Biochemist: The target is an endonuclease from Pseudostreptobacillus hongkongensis: MNEKCSRCSKIRNEVYDKNSRDKEAQVFYNSRDWKLTRKKVMSKYNYLDLYALKVLGKLVQADVVHHIVEFREDKSKALDVSNLIPLSHQSHNLIHALYDKSKQSKNETIQLLKKLLQM

The starting nanobody, numbered sequentially along the chain, is: QVQLQESGGGLVQAGGSLRLSCAASGQTRSVDMMGWFRQAPGKEREFVALIVLNNGKTYYADSVQGRFTISRDNAETTVYLQMNSLKPEDTAVYYCAAGHRRPRDEGEPIVYWGQGTQVTVSS

Modelled complex:
Amino acid sequence: MNEKCSRCSKIRNEVYDKNSRDKEAQVFYNSRDWKLTRKKVMSKYNYLDLYALKVLGKLVQADVVHHIVEFREDKSKALDVSNLIPLSHQSHNLIHALYDKSKQSKNETIQLLKKLLQM
Amino acid sequence: QVQLQESGGGLVQAGGSLRLSCAASGQTRSVDMMGWFRQAPGKEREFVALIVLNNGKTYYADSVQGRFTISRDNAETTVYLQMNSLKPEDTAVYYCAAGHRRPRDEGEPIVYWGQGTQVTVSS
């Protein structure tokens, strides 16, 4: 049986697919449209980390603009301001941990982040 | 260097109202946001309300949403916190805070704090 060969081929295909998606994301995040949108979102919220402010009770400056529905999950929302929230690196790491915890935790976190934008 | 002076704290019965004021002086041109935090005995300081001075955008803690209103005067050196429908759990020292944005490669803003004013809500 060539299960090892089949598994090797599957692993190589998965690496190529991941590299292709990573390159697509890299092209997007280097794009002019993204850079302008990021600046617009940062200015709209005066560089405030909204999660730190509303959830953690701390005044923290944002470092990144996070996609609430992630780029790889829905590219049609990639420039949608209603899908974009400023966060510090520390808050961004906490949010990713919540996304990774469970499907339910991710859905709850998405709804929380959308609510923070409506403030 | 920014100095903050709070006023308006006191004792009030549950259901009552108070209005806090915070006057900023000194190098206030760099201040782009002002707000209120509070600390009850034995607890960590928590966010109450914030206003961004150049566009008037406001933010509130969920626990005070709909009861408290932050505002500013036209001179942009004084902010107010109108506190309505006060509850015993609102009892705390209220601190005025003023912050300004750092360059984009920095993590936290520079924040100035007042000395605090006591708010006590009796049942």

Structural biologist: All structures and binding changes here are computed predictions, unconfirmed by measurement.

Biochemist: What does Arg101Leu + Pro109Ile do in the nanobody's CDR3?

Structural biologist: The mutant ranks higher and becomes the parent sequence. Position 101 moves from target Tyr47 to Gln61, while Ile109 keeps proline's contacts with target Val60 and Gln61 and adds Leu59. Binder Phe37 replaces Met33 against that leucine, and binder Asn55 gains a hydrogen bond to target Asn46. Better hydrophobic coverage may explain the gain, though neither edit is isolated.

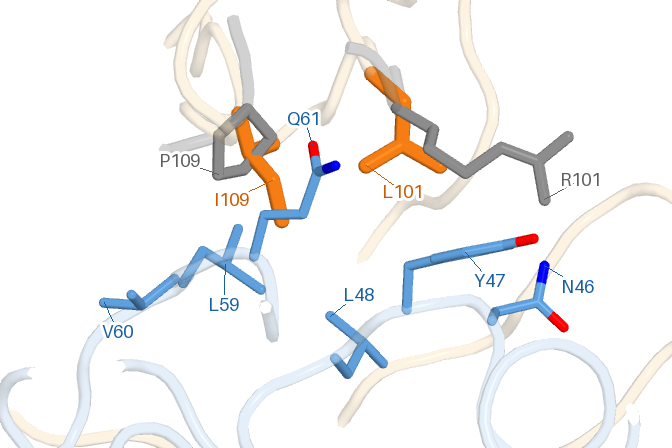
Arg101Leu + Pro109Ile, with old side chains gray, new ones orange, and target residues including Tyr47, Leu59, Val60 and Gln61 blue. Each close-up shows one of several predicted models, with close polar atoms joined by dashes; only those that persist from model to model count as bonds in the text.

Biochemist: And Glu106Phe, in the same loop?

Structural biologist: It is predicted to be harmless but no help, so the parent sequence stands. Neither side chain makes lasting contact with the target.

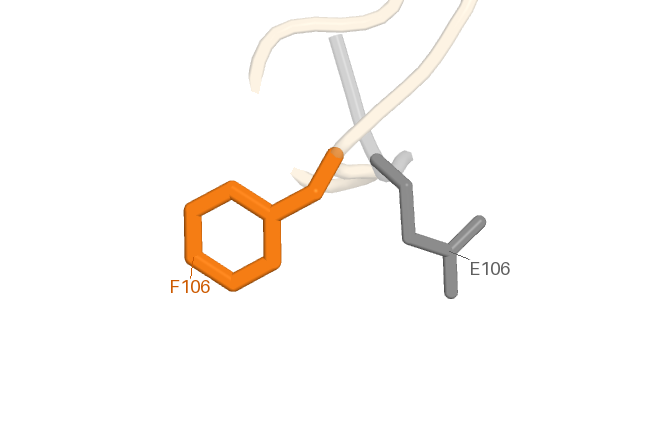
Glu106Phe, with no target residue near enough to draw.

Biochemist: What about Gly107Pro next door?

Structural biologist: Predicted affinity is about the same, and glycine stays. Proline rests against target Gln61, which glycine only grazes, without evident benefit.

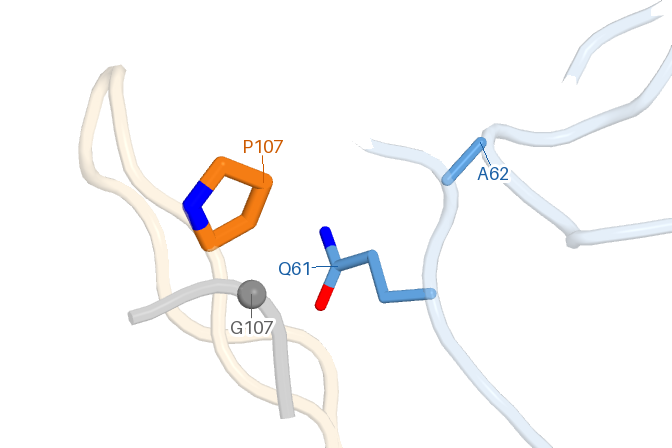
Gly107Pro beside target Gln61 and Ala62.

Biochemist: How does Asn54Tyr + Leu101Ile fare?

Structural biologist: It is predicted to bind worse and is dropped. In CDR2, Tyr54 merely brushes target Asn46, as asparagine does. Ile101 only skims target Asn46 and Gln61, losing leucine's firmer contact with Gln61. Branching nearer the backbone may fit poorly, but the tyrosine could also contribute.

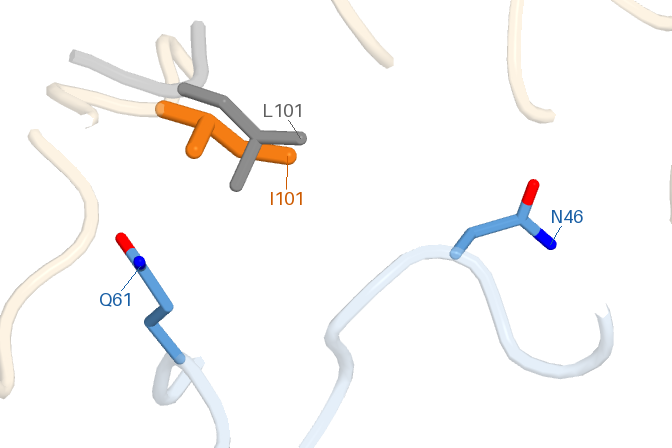
Leu101Ile with target Asn46 and Gln61.

Biochemist: What comes of Arg102Leu + Gly107Phe?

Structural biologist: The ranking hardly moves, so neither is kept. Position 102 stays at the fringe of target Gln61. Phe107 reaches target Asp63, and binder Glu108 gains a backbone hydrogen bond to Gln61, but these additions apparently count for little.

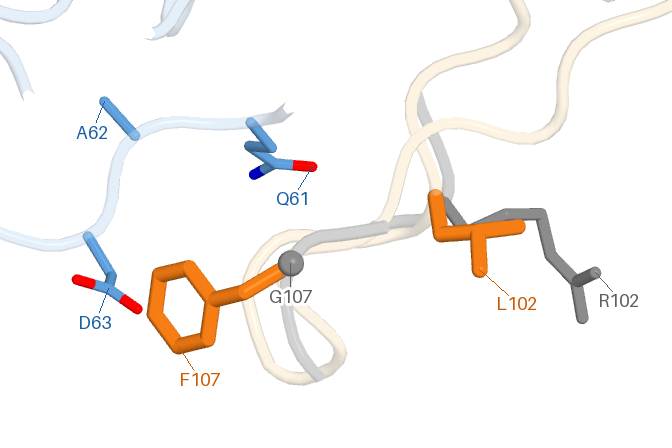
Arg102Leu + Gly107Phe near target Gln61, Ala62 and Asp63.

Biochemist: And Tyr59Arg + Ile109Thr?

Structural biologist: Predicted affinity is far lower, and the mutant is discarded. In the parent sequence, CDR2's Tyr59 lies against target Tyr45, Leu48, Leu50 and Leu53, while Ile109 covers target Leu59, Val60 and Gln61. The mutant cannot be placed reliably, so its contacts are unknown. Charged arginine and small, polar threonine plausibly suit these greasy surfaces poorly.

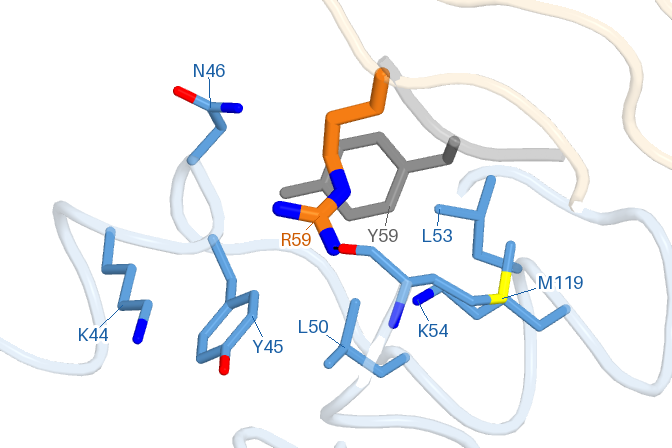
Tyr59Arg with target residues including Tyr45, Leu50 and Leu53.

Biochemist: What happens with Val52Asp + Gly107Ala?

Structural biologist: The modelled interaction gets much weaker, so both are rejected. In CDR2, Asp52 keeps valine's contact with target Asn46 and adds a hydrogen bond, but binder Asn55 loses its own bond to that residue. Ala107, like glycine, scarcely meets target Gln61. I suspect the cost of partly burying aspartate's charge, since position 107 tolerates larger changes.

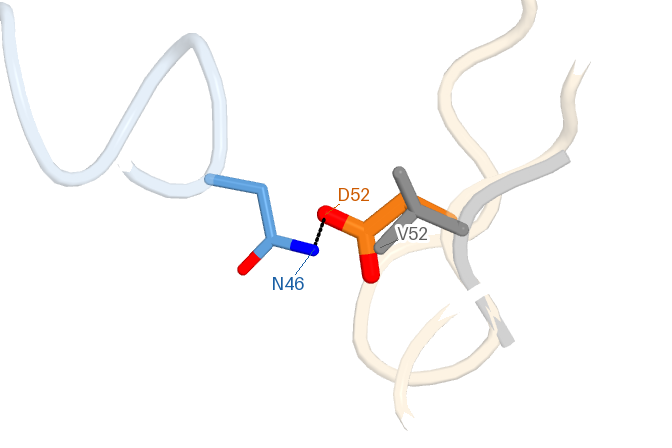
Val52Asp beside target Asn46.

Biochemist: How about Leu50Ile in CDR2?

Structural biologist: It ranks about level, leaving the parent sequence unchanged. Isoleucine holds target Leu59 but gives up Leu48 and Leu53. Binder Met33 takes over from Phe37 against that same Leu59, and binder Glu106 reaches target Asp63, perhaps compensating.

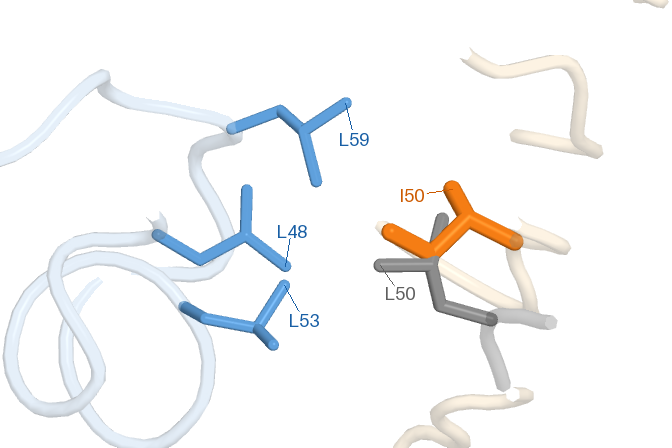
Leu50Ile with target Leu48, Leu53 and Leu59.

Biochemist: What does Gly107Gln do?

Structural biologist: It is predicted to bind about equally well and isn't retained. Where glycine makes only glancing contact, Gln107 forms a backbone-to-backbone hydrogen bond with target Gln61 and leans on Asp63. Extra contacts here again seem to matter little.

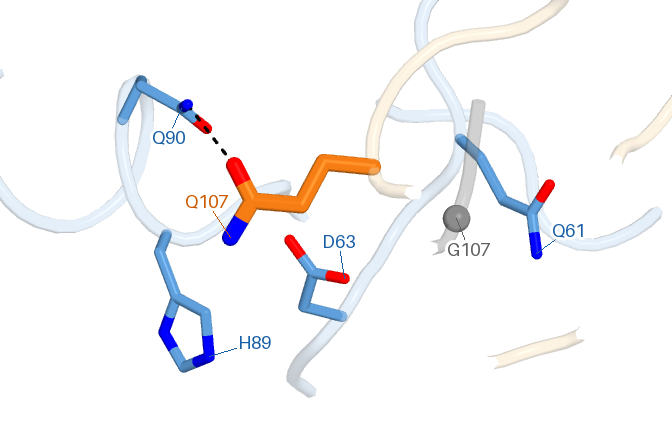
Gly107Gln near target Gln61, Asp63, His89 and Gln90.

Biochemist: And Met33Val + Gly107Ala?

Structural biologist: The modelled interaction is essentially unchanged, and neither edit stays. CDR1's position 33 swaps target Leu48 for Leu59, which binder Phe37 releases, while Ala107 remains marginal to target Gln61. Alanine's presence in this neutral mutant strengthens the suspicion against Val52Asp.

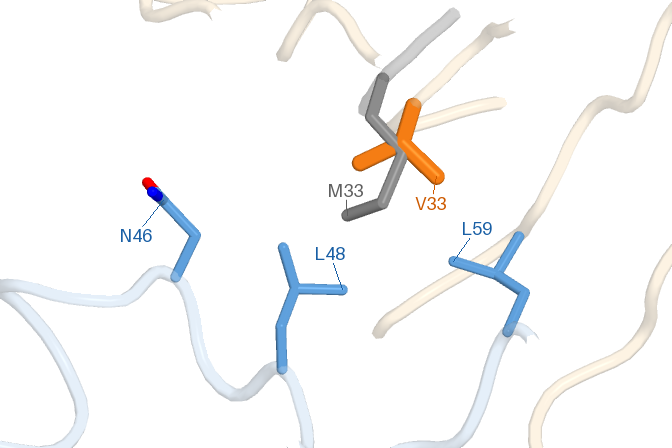
Met33Val with target Asn46, Leu48 and Leu59.

Biochemist: What about Leu50Phe + Ile109Trp?

Structural biologist: The pair is predicted to be harmful and is set aside. Phe50 keeps target Leu48 and Leu59 but loses Leu53. Trp109 keeps target Val60 and Gln61 but trades Leu59 for Leu48. Binder Asn55's hydrogen bond to target Asn46 also disappears. Either bulky ring could be disturbing the fit.

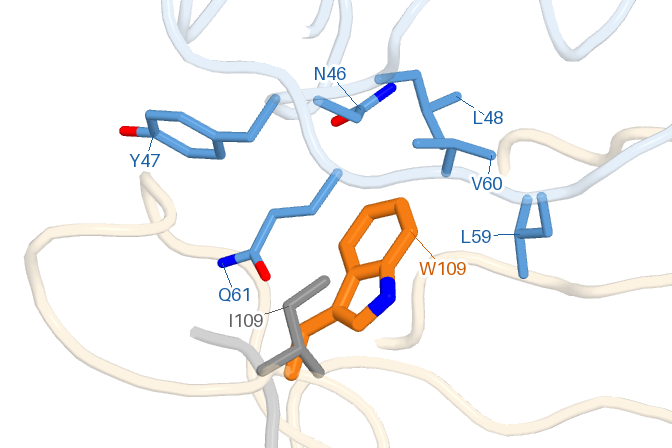
Ile109Trp, with the old binder overlaid on the new pose, near target Leu48, Leu59, Val60 and Gln61.

Biochemist: How does Thr58Lys + Pro103Gly turn out?

Structural biologist: Predicted affinity is higher, making this the parent sequence. CDR2's position 58 has no persistent target contact before or after. Gly103 just grazes target Gln61, where proline has no stable contact, and binder Arg104 now settles against target Tyr47. Glycine may let CDR3 adjust, but the lysine's share cannot be separated.

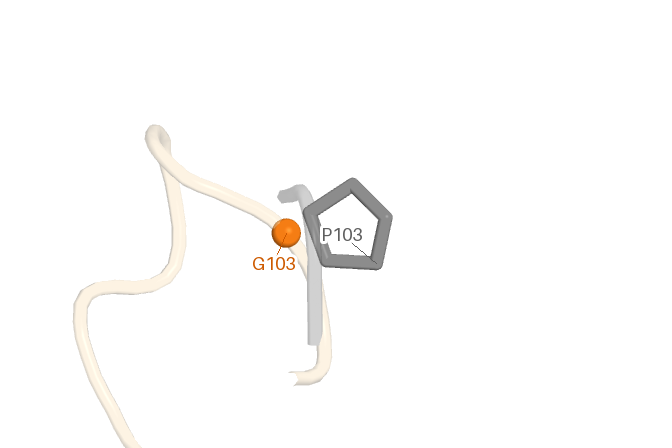
Pro103Gly, with no target residue close enough to show.

Biochemist: And Tyr59Asp + Ile109Arg?

Structural biologist: This mutant ranks far lower and is abandoned. In the parent sequence, Tyr59 hydrogen-bonds to target Asn46 and contacts Leu48 and Leu53, while Ile109 still covers target Leu59, Val60 and Gln61. No trustworthy arrangement emerges for the mutant. Charges probably suit these largely hydrophobic sites badly, though either edit could dominate.

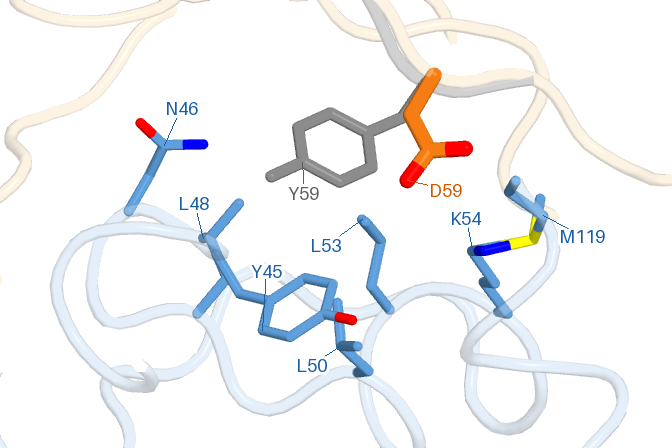
Tyr59Asp, overlaid on the earlier design's pose, with target residues including Asn46, Leu48 and Leu53.

Biochemist: What does Met33Ile + Arg104Trp do?

Structural biologist: The modelled interaction gets weaker, so the parent sequence stays. Ile33 shifts from target Leu48 to Leu59, and binder Leu50 picks up target Leu53. Trp104 loses arginine's contact with target Tyr47, and binder Leu101 lets go of Tyr47 and Gln61. Valine makes the same shift at position 33 in a neutral mutant, so tryptophan seems the likelier cause.

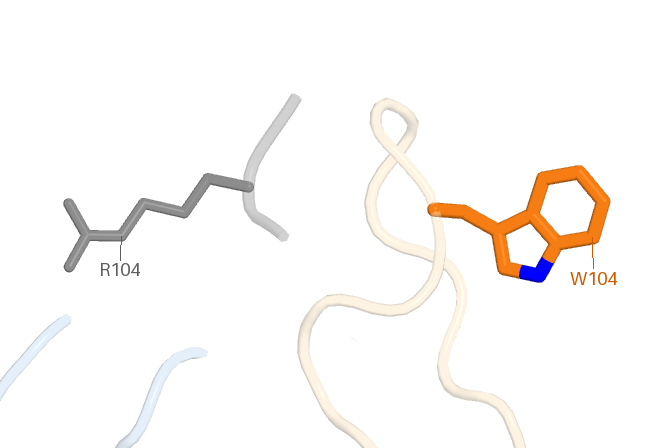
Arg104Trp, with the old binder overlaid on the new pose and no target residue within drawing range.

Biochemist: And Lys57Asn in CDR2?

Structural biologist: It is predicted to be helpful and is carried forward. Both side chains only brush target Lys44 and Asn46, and binder Leu101 loses its contact with target Tyr47, so the contacts don't explain the gain. Removing a positive charge near target Lys44 might ease repulsion.

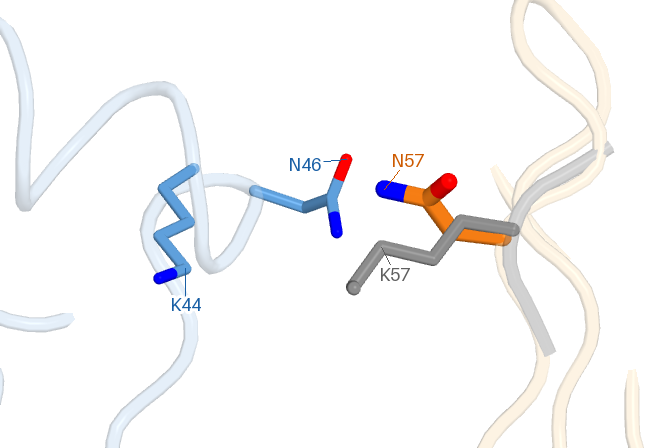
Lys57Asn near target Lys44 and Asn46.

Biochemist: Which design is best overall?

Structural biologist: That mutant, which combines Lys57Asn + Thr58Lys + Arg101Leu + Pro103Gly + Pro109Ile. It has a confidently modelled interface and is predicted to bind far better than the start: QVQLQESGGGLVQAGGSLRLSCAASGQTRSVDMMGWFRQAPGKEREFVALIVLNNGNKYYADSVQGRFTISRDNAETTVYLQMNSLKPEDTAVYYCAAGHLRGRDEGEIIVYWGQGTQVTVSS

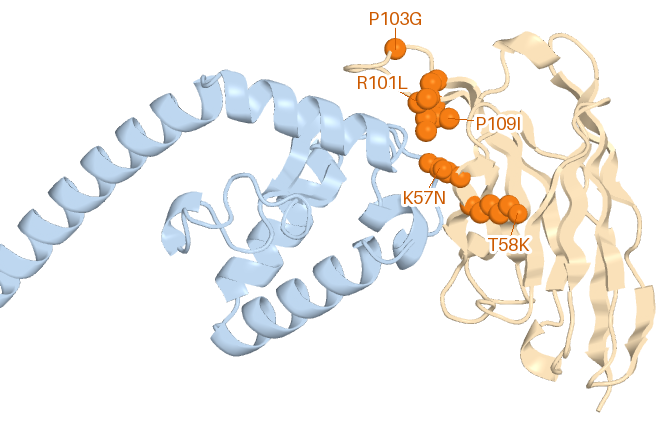
The final complex, with the target pale blue, the binder pale orange and side chains differing from the start as orange spheres.

Biochemist: So what does this target want from a binder?

Structural biologist: The predictions favor hydrophobic coverage with polar contacts around it. Binder Phe37, Leu50, Ile109 and Val111 gather around target Leu59, while binder Met33 and Phe47 meet target Leu48 and Leu53, respectively. Binder Tyr59 spans target Leu48, Leu50, Leu53 and Met119, and hydrogen-bonds to target Asn46 and the Tyr45 backbone.

Target Asn46 also meets binder Val52 and hydrogen-bonds with Asn55. Target Gln61 contacts binder Leu101 and bonds to the CDR3 backbone at Gly103, Arg104 and Glu106. Binder Arg104 lies against target Tyr47, and binder Asp62 forms a salt bridge with target Lys115.

On the binder, the predictions favor tyrosine at 59, medium-sized aliphatic side chains at 50, 101 and 109, arginine at 104, neutral asparagine over lysine at 57, and glycine at 103 alongside lysine at 58. Edits at 102, 106 and 107 make little difference. Judging from paired edits, the choices to avoid are charge at 52, 59 or 109, threonine at 109, bulky rings at 50, 104 or 109, and tyrosine at 54 together with isoleucine at 101.